Mutating an antibody Fv against a DUF7678 domain-containing protein

The target is a DUF7678 domain-containing protein from an unclassified Neglectibacter: MCRGWFKGTIGKYSYSAKVYDTPSRFGINHGRVSKLAIYDEDKRRREGWEAACIVNYDRGWDVRPKDKEAKDVLKSLLPE

The starting Fv, numbered sequentially along each chain, is: VH: EVQLQESGAELMKPGASVKISCKATGYTDDDNIFEWIKQRPGHSLEWIGEIEASNGKIYYNEKVKGKVTFTADASSNTAYMQLSSLTSEDSAVYYCARYIEDILYWGQGTTLTVSS VL: DIELTQSPATLSVTPGDSVSLSCRASQSISNFLHWYQQKSHESPRLLIKYANQLQSGIPSRFSGSGSGTDFTLSINSVETEDFGVYFCQQVYDIKLTFGGGTKLDIK

This is the structural model for those sequences.
């Protein structure tokens, strides 16, 4: 994965991620992803952006994944 | 290449406050993180904390809680550190640095002398 | 806090000697360790990043090794411009910390 901002979807979820060239103290699991937001797009259409946020990491956790589905989506977006 | 310019040396009296500036020029990334580091004469480097200028997110070293305040102006790419209630223990060189993917790009340092 | 313990505190050598400087972390920090050189009245200068990656523009007589808790900076054939203080820094934790330094003096 190249450095920079990446946006996309996985199933009903949208995401936005900031990726560094190298692993960082700010990265999720000391990895390269320093910022990550994941939204449930079905919930976003019904209830807006704040309610739809299932993951928000901004050089530290703002919104941790609450259930297995959110954790699985998060794991699928992290480089190995 | 990023370059940093700190404000000049300061001579202050005990009990005063001082505000040190740090302007970054050249290449910068969009995280816009400034680090502050203290070095007393003959001592090692001590991390004071950091500010992300773009969103105001701050981490302070707990040792400086209540002593230090960070601000930033993202449009001018400038960070500020205010030290309050100065004592002789605050006499040191204060470095700012840009933090870009775990690498620090250091300013020249600002010498602060606090004497009666 | 992650403590970094450097040894020795001072190392007196003659130009041409080869030396090793130690940095020990209080917990594993993987390879998230940098080495700096600082001369009097100057800002620190990055030598080695991520334990063993030589920074561009640094002479090849400098090298780094180690991972986890024990790290070493090596200088093959010390030159007169190498005298100064050497610090290690961890970049593993949100709170950055530095070692106490090793002063490299001329004998």
């Amino acid at each position: 994965m190249c450095r920079g901002w990446f946006k996309g979807t996985i199933g009903k979820y949208s995401y936005s991620a900031k990726v560094y060239d190298t692993p960082s103290r700010f990265g999720i699991n000391h990895g390269r992803v320093s910022k990550l937001a994941i939204y449930d797009e079905d919930k976003r259409r019904r209830e807006g952006w704040e309610a739809a946020c299932i993951v928000n990491y901004d050089r530290g956790w703002d919104v941790r994944p609450k259930d297995k589905e959110a954790k699985d989506v998060l794991k699928s977006l992290l480089p190995e | 290449e990023v370059q940093l310019q700190e404000s000049g040396a300061e001579l202050m009296k005990p009990g005063a406050s001082v505000k040190i500036s740090c302007k970054a020029t050249g290449y910068t990334d969009d995280d816009n993180i400034f680090e502050w580091i203290k070095q007393r004469p003959g001592h090692s480097l001590e991390w004071i904390g950091e500010i992300e200028a773009s969103n105001g997110k701050i981490y302070y070293n707990e040792k400086v809680k209540g002593k230090v305040t960070f601000t930033a102006d993202a449009s001018s790419n400038t960070a500020y550190m205010q030290l309050s209630s100065l004592t002789s223990e605050d006499s040191a060189v204060y470095y700012c640095a840009r933090y870009i993917e775990d690498i620090l790009y250091w300013g020249q340092g600002t010498t602060l002398t606090v004497s009666s | 806090d992650i403590e970094l313990t450097q040894s020795p505190a001072t190392l007196s050598v003659t130009p041409g000697d080869s030396v090793s400087l130690s940095c020990r972390a209080s917990q594993s920090i993987s390879n998230f360790l940098h080495w700096y050189q600082q001369k009097s009245h100057e800002s620190p200068r990055l030598l080695i990043k991520y334990a063993n990656q030589l920074q561009s523009g640094i002479p090849s007589r400098f090298s780094g090794s180690g991972s986890g808790t024990d790290f070493t900076l090596s200088i093959n054939s010390v030159e007169t411009e190498d005298f100064g203080v050497y610090f290690c820094q961890q970049v593993y934790d949100i709170k950055l910390t530095f070692g106490g330094g090793t002063k490299l003096d001329i004998k």

All structures and binding changes here come from computational prediction, not measurement.

Problem 1. Hypothetically, would mutating heavy Glu52 to His, in CDR-H2, make this Fv worse or better at binding the target?

Solution. Far better, the model predicts, and the variant becomes the incumbent. The starting Fv cannot be placed reliably on the target, whereas heavy His52 rests against target Phe26 and Arg59 and hydrogen-bonds to the arginine. A flat ring with polar nitrogens plausibly suits both neighbors at once.

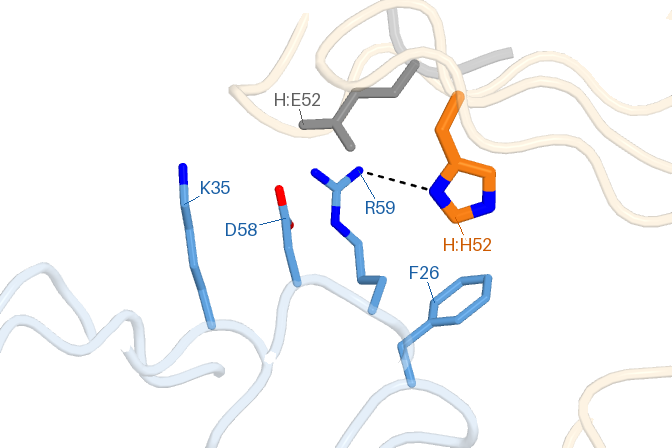
Heavy Glu52 to His, with the old side chain gray, the new one orange, and target Phe26, Lys35, Asp58 and Arg59 blue. Only one of the repeated predictions is pictured each time, with dashes for its possible hydrogen bonds; the description keeps to bonds found in a majority of the models.

Problem 2. How does heavy Glu101 to Asp, in CDR-H3, alter the interaction with the target?

Solution. It leaves the predicted interaction about the same, so the incumbent stays. Either acid forms a salt bridge with target Arg3. The shorter one no longer sits near the like charge of target Asp21, but light Ile94 loses contact with target Phe26.

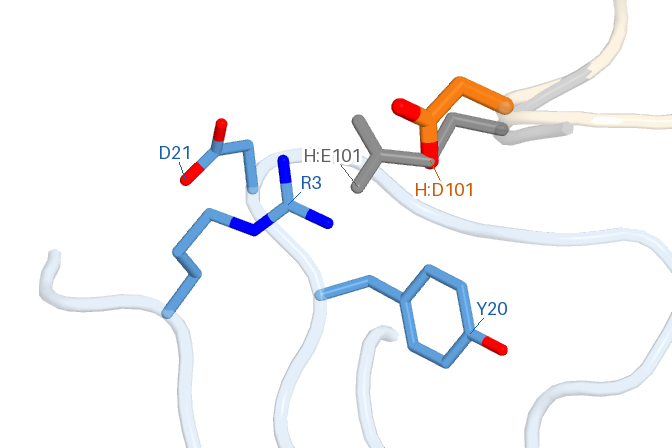
Heavy Glu101 to Asp, with target Arg3, Tyr20 and Asp21.

Problem 3. Would swapping the incumbent for the heavy Asp30 to Ser variant improve our hit?

Solution. No, it is predicted to be a lateral change, and Asp stays. This CDR-H1 aspartate hydrogen-bonds to target Trp5 and pairs with target Lys18, while serine finds no lasting partner. Contacts from heavy Asp31 to target Tyr20 and from light Ile94 to target Phe26 also vanish. The contacts do not explain why these losses cost so little.

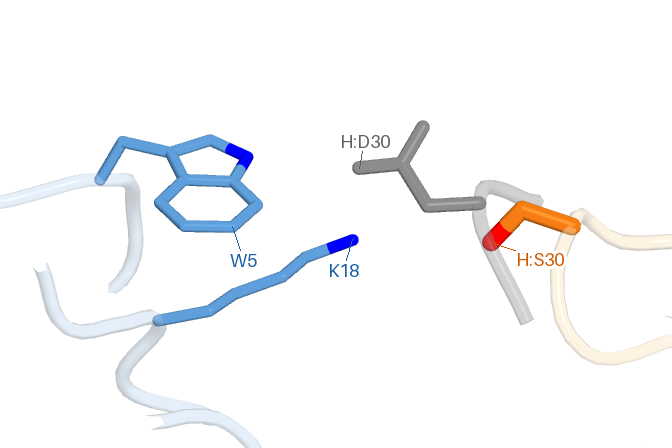
Heavy Asp30 to Ser, with target Trp5 and Lys18.

Problem 4. Can I order heavy Asn55 to Lys without worrying about losing binding?

Solution. No, binding is expected to drop sharply. The CDR-H2 asparagine lies against target Asp58 and hydrogen-bonds to its backbone and side chain. With lysine, the model finds no dependable binding arrangement. Although an acid is close by, lysine is probably too long to reproduce those bonds, and target Lys35 and Arg59 may repel it.

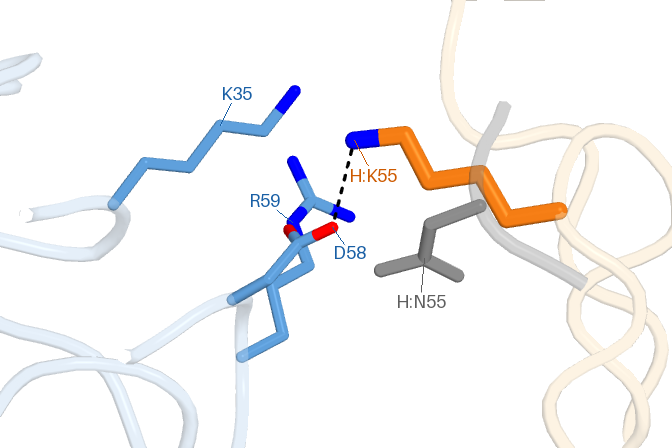
Heavy Asn55 to Lys, with target Lys35, Asp58 and Arg59.

Problem 5. Does light Tyr92 to Asp, in CDR-L3, reduce binding to the target?

Solution. Yes, it greatly reduces predicted binding. The tyrosine leans on target His30 and hydrogen-bonds to it through the backbone, but the variant's position on the target is uncertain. Since aspartate could offer the same backbone bond, the likely trouble is the lost ring or the added charge.

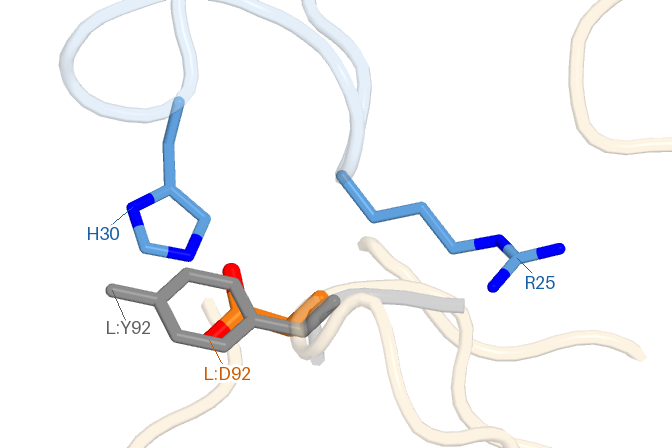
Light Tyr92 to Asp, laid onto the incumbent's pose, with target Arg25 and His30.

Problem 6. Would heavy Asn32 to Asp, in CDR-H1, make the Fv a worse binder or a better one?

Solution. Better, by prediction, and this step is carried forward into the incumbent. Neither residue touches the target steadily, and two hydrogen bonds disappear: heavy Asp30 to target Trp5, and the heavy Asp31 backbone to target Arg59. The contacts therefore do not explain the gain. Longer-range attraction to the target's basic residues is one possibility.

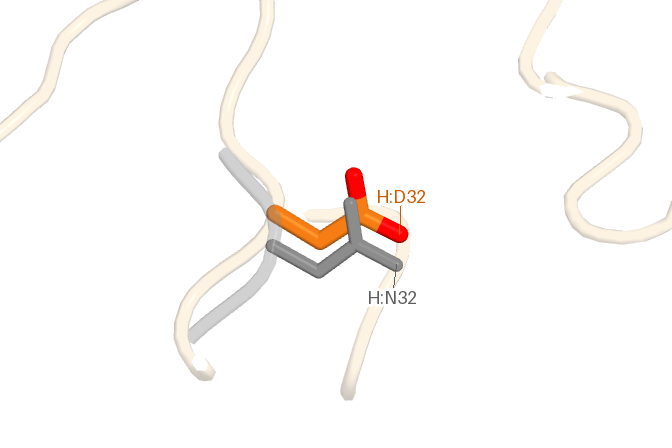
Heavy Asn32 to Asp, with no target residue close enough to be drawn.

Problem 7. What does light Ile94 to Leu, in CDR-L3, do to the interaction?

Solution. The modelled interaction is greatly diminished. Both isomers touch target Phe26 and make a backbone hydrogen bond to target Arg25. Elsewhere, heavy Lys57 trades its packing against target Arg59 and Gly60 for a hydrogen bond to that glycine's backbone, while heavy Ile33 reaches target Arg59 and light Phe32 reaches target Ser24. Altered branching may shift the fit, though these contacts do not account for so large a loss.

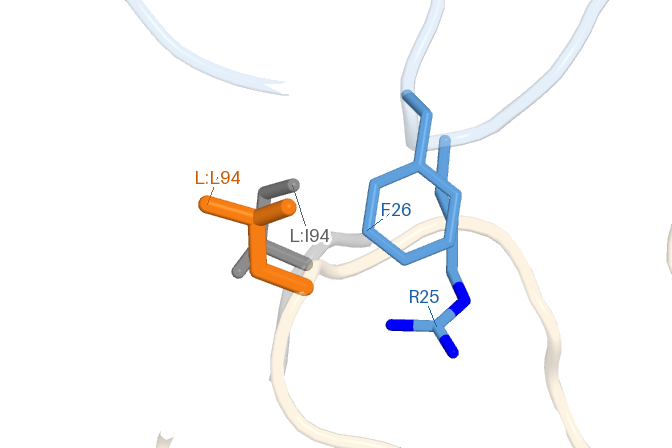
Light Ile94 to Leu, with target Arg25 and Phe26.

Problem 8. Would replacing the incumbent with the heavy Asp31 to Tyr variant improve our hit?

Solution. No, a large setback is predicted. In CDR-H1, the aspartate hydrogen-bonds to target Tyr20 and sits against target Arg59 in a salt bridge. Tyrosine still touches that arginine and adds a backbone hydrogen bond to it, but gives up both original polar contacts, which probably matter more. Heavy Lys57 also stops packing against the arginine.

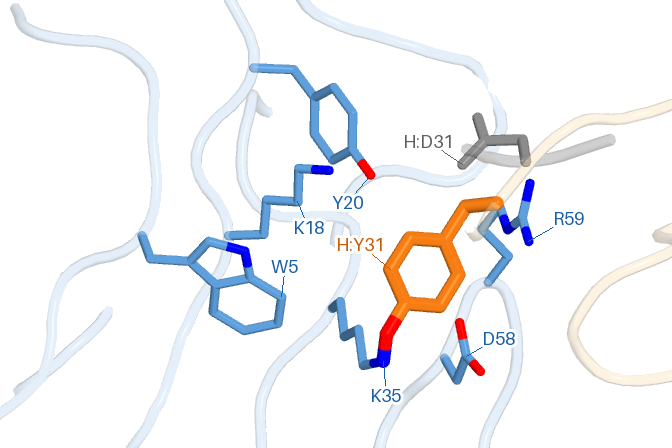
Heavy Asp31 to Tyr, with target residues including Lys18, Tyr20 and Arg59.

Problem 9. Is light Asp93 to Ala safe to order without losing binding?

Solution. No, computed binding drops. Either residue at this CDR-L3 position only grazes target Arg25, and heavy Lys57 loses its contact with target Arg59. Direct contacts explain little, but the negative charge may help by attracting target Arg25 from a distance.

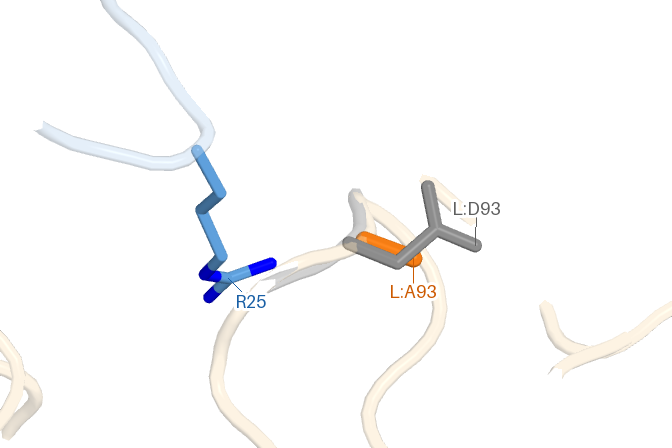
Light Asp93 to Ala, with target Arg25.

Problem 10. Does heavy His52 to Asn weaken binding?

Solution. Yes, predicted binding falls steeply. Histidine nestles against target Phe26 and Arg59 and hydrogen-bonds to the latter, while the asparagine variant yields no trustworthy complex. Both asparagine and the original glutamate can form hydrogen bonds, which suggests that the ring is what sets histidine apart.

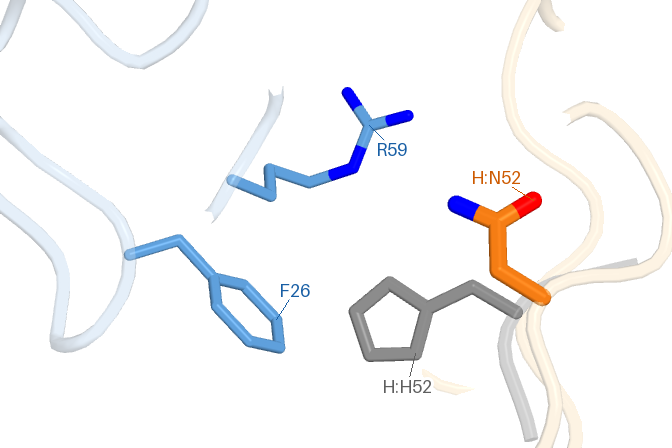
Heavy His52 to Asn, with target Phe26 and Arg59.

Problem 11. Suppose we mutate heavy Ser54 to Met, in CDR-H2: would binding be worse or better?

Solution. Worse, according to the model. Serine hydrogen-bonds to target Arg59, whereas methionine makes no persistent target contact, and heavy Lys57 slips off the same arginine. A small hydroxyl seems to suit this polar spot better than a long, greasy chain.

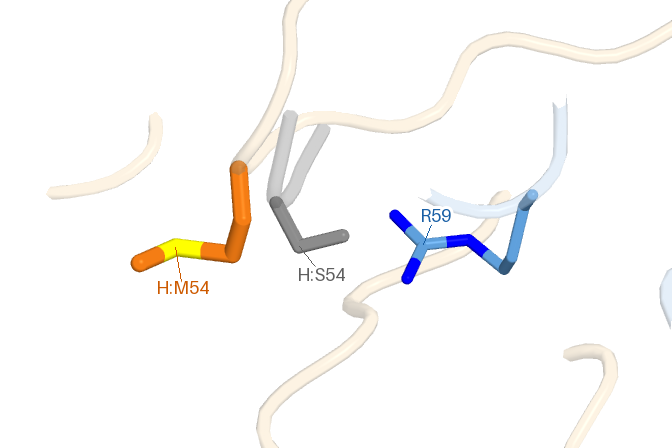
Heavy Ser54 to Met, with target Arg59.

Problem 12. How does heavy Glu35 to Leu, in CDR-H1, change the interaction?

Solution. The predicted interaction is much diminished. Glutamate forms a salt bridge with target Arg25, which leucine merely brushes. Contacts around target Arg59 also rearrange: heavy Asp32 gains a salt bridge and heavy Ile33 gains packing, while heavy Asp31 loses both and heavy His52 loses its hydrogen bond. Depriving target Arg25 of a countercharge is probably the main cost.

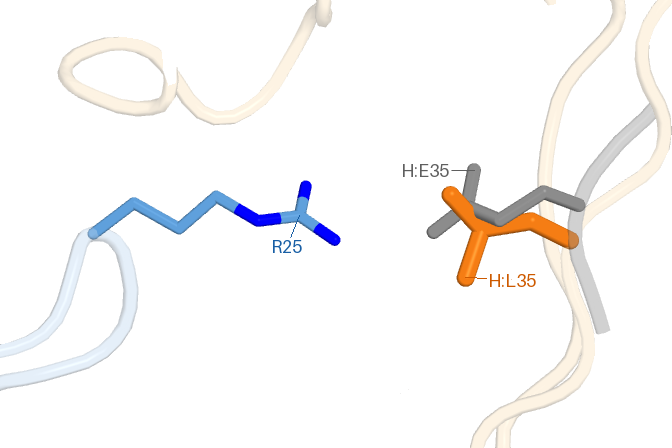
Heavy Glu35 to Leu, with target Arg25.

Problem 13. Would trading the incumbent for the heavy Asp31 to Trp variant give us a better hit?

Solution. No, the model sees a major setback. Tryptophan spreads over target Tyr20, Phe26, Ser34 and Arg59, with a backbone hydrogen bond to the arginine. However, the aspartate's salt bridge to target Arg59 and hydrogen bond to target Tyr20 are gone, as is the heavy Lys57 contact with that arginine. As with tyrosine, aromatic bulk apparently cannot replace a small, well-placed acid.

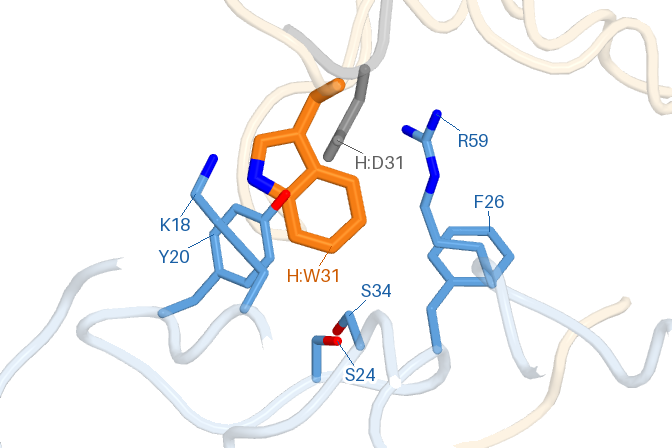
Heavy Asp31 to Trp, with target residues including Tyr20, Phe26, Ser34 and Arg59.

Problem 14. Can I order light Phe32 to Trp, in CDR-L1, without fear of losing binding?

Solution. Yes, binding is expected to improve, and the mutation joins the incumbent. Phenylalanine touches only target Pro23, while tryptophan also covers target Ser24 and His30. The broader ring appears to outweigh losses elsewhere: heavy Glu50 against target Phe26, heavy Lys57 against target Arg59, and the heavy Asn55 hydrogen bond to the target Asp58 backbone.

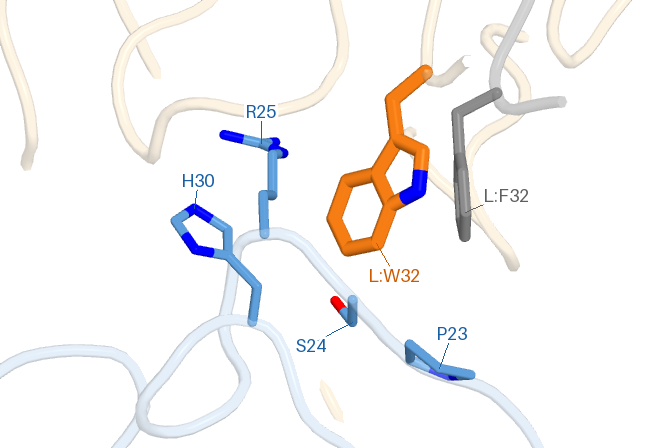
Light Phe32 to Trp, with target Pro23, Ser24, Arg25 and His30.

Problem 15. Does light Val91 to Trp, in CDR-L3, reduce binding?

Solution. Yes, it reduces modelled binding severely. Valine scarcely reaches target Arg25, and tryptophan only skims that residue and target Pro23. Heavy Glu50 regains target Phe26 and heavy Asn55 regains its bond to the target Asp58 backbone, so the contacts do not explain the drop. The large ring may crowd the Fv's own loops.

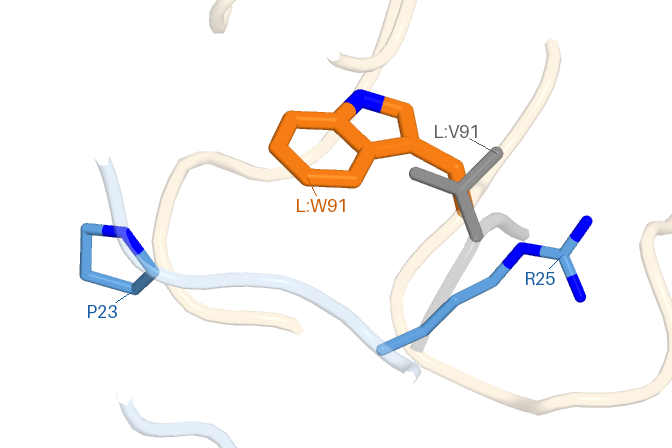
Light Val91 to Trp, with target Pro23 and Arg25.

The best design overall combines heavy Glu52 to His, heavy Asn32 to Asp and light Phe32 to Trp. Its interface is confidently modelled, and it is predicted to bind far better than the start. Its sequence is: VH: EVQLQESGAELMKPGASVKISCKATGYTDDDDIFEWIKQRPGHSLEWIGEIHASNGKIYYNEKVKGKVTFTADASSNTAYMQLSSLTSEDSAVYYCARYIEDILYWGQGTTLTVSS VL: DIELTQSPATLSVTPGDSVSLSCRASQSISNWLHWYQQKSHESPRLLIKYANQLQSGIPSRFSGSGSGTDFTLSINSVETEDFGVYFCQQVYDIKLTFGGGTKLDIK

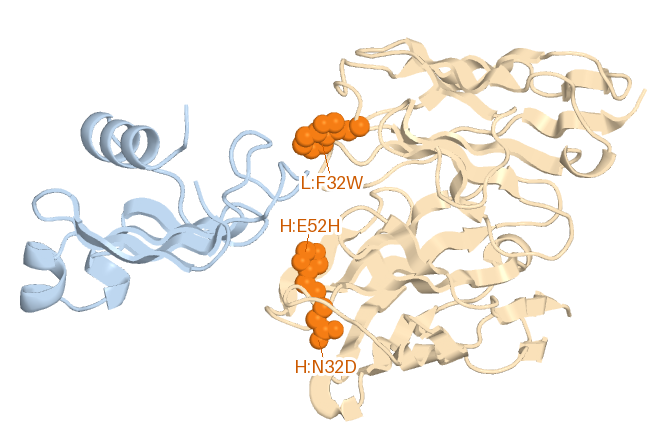
The final complex, with the target pale blue, the Fv pale orange and the mutated side chains as orange spheres.

The predictions favor a binder that surrounds target Arg25, Phe26 and Arg59 with acids and rings. Target Arg59 prefers histidine at heavy 52, which also meets target Phe26, along with aspartate at heavy 31 and a small hydroxyl at heavy 54. Target Arg25 prefers an acid at heavy 35, and also contacts heavy Glu50 and Tyr99, which no step tests.

Around this core, the model favors asparagine at heavy 55 for target Asp58, tryptophan at light 32 and tyrosine at light 92 near target His30, and isoleucine at light 94. Aspartates at heavy 32 and light 93 are favored despite little direct contact, while heavy 30 tolerates serine and heavy 101 a shorter acid. The predictions argue against replacing the core acids with hydrophobic or aromatic residues, placing long side chains at heavy 54 or 55, adding bulk at light 91, and assuming that leucine can stand in for isoleucine at light 94.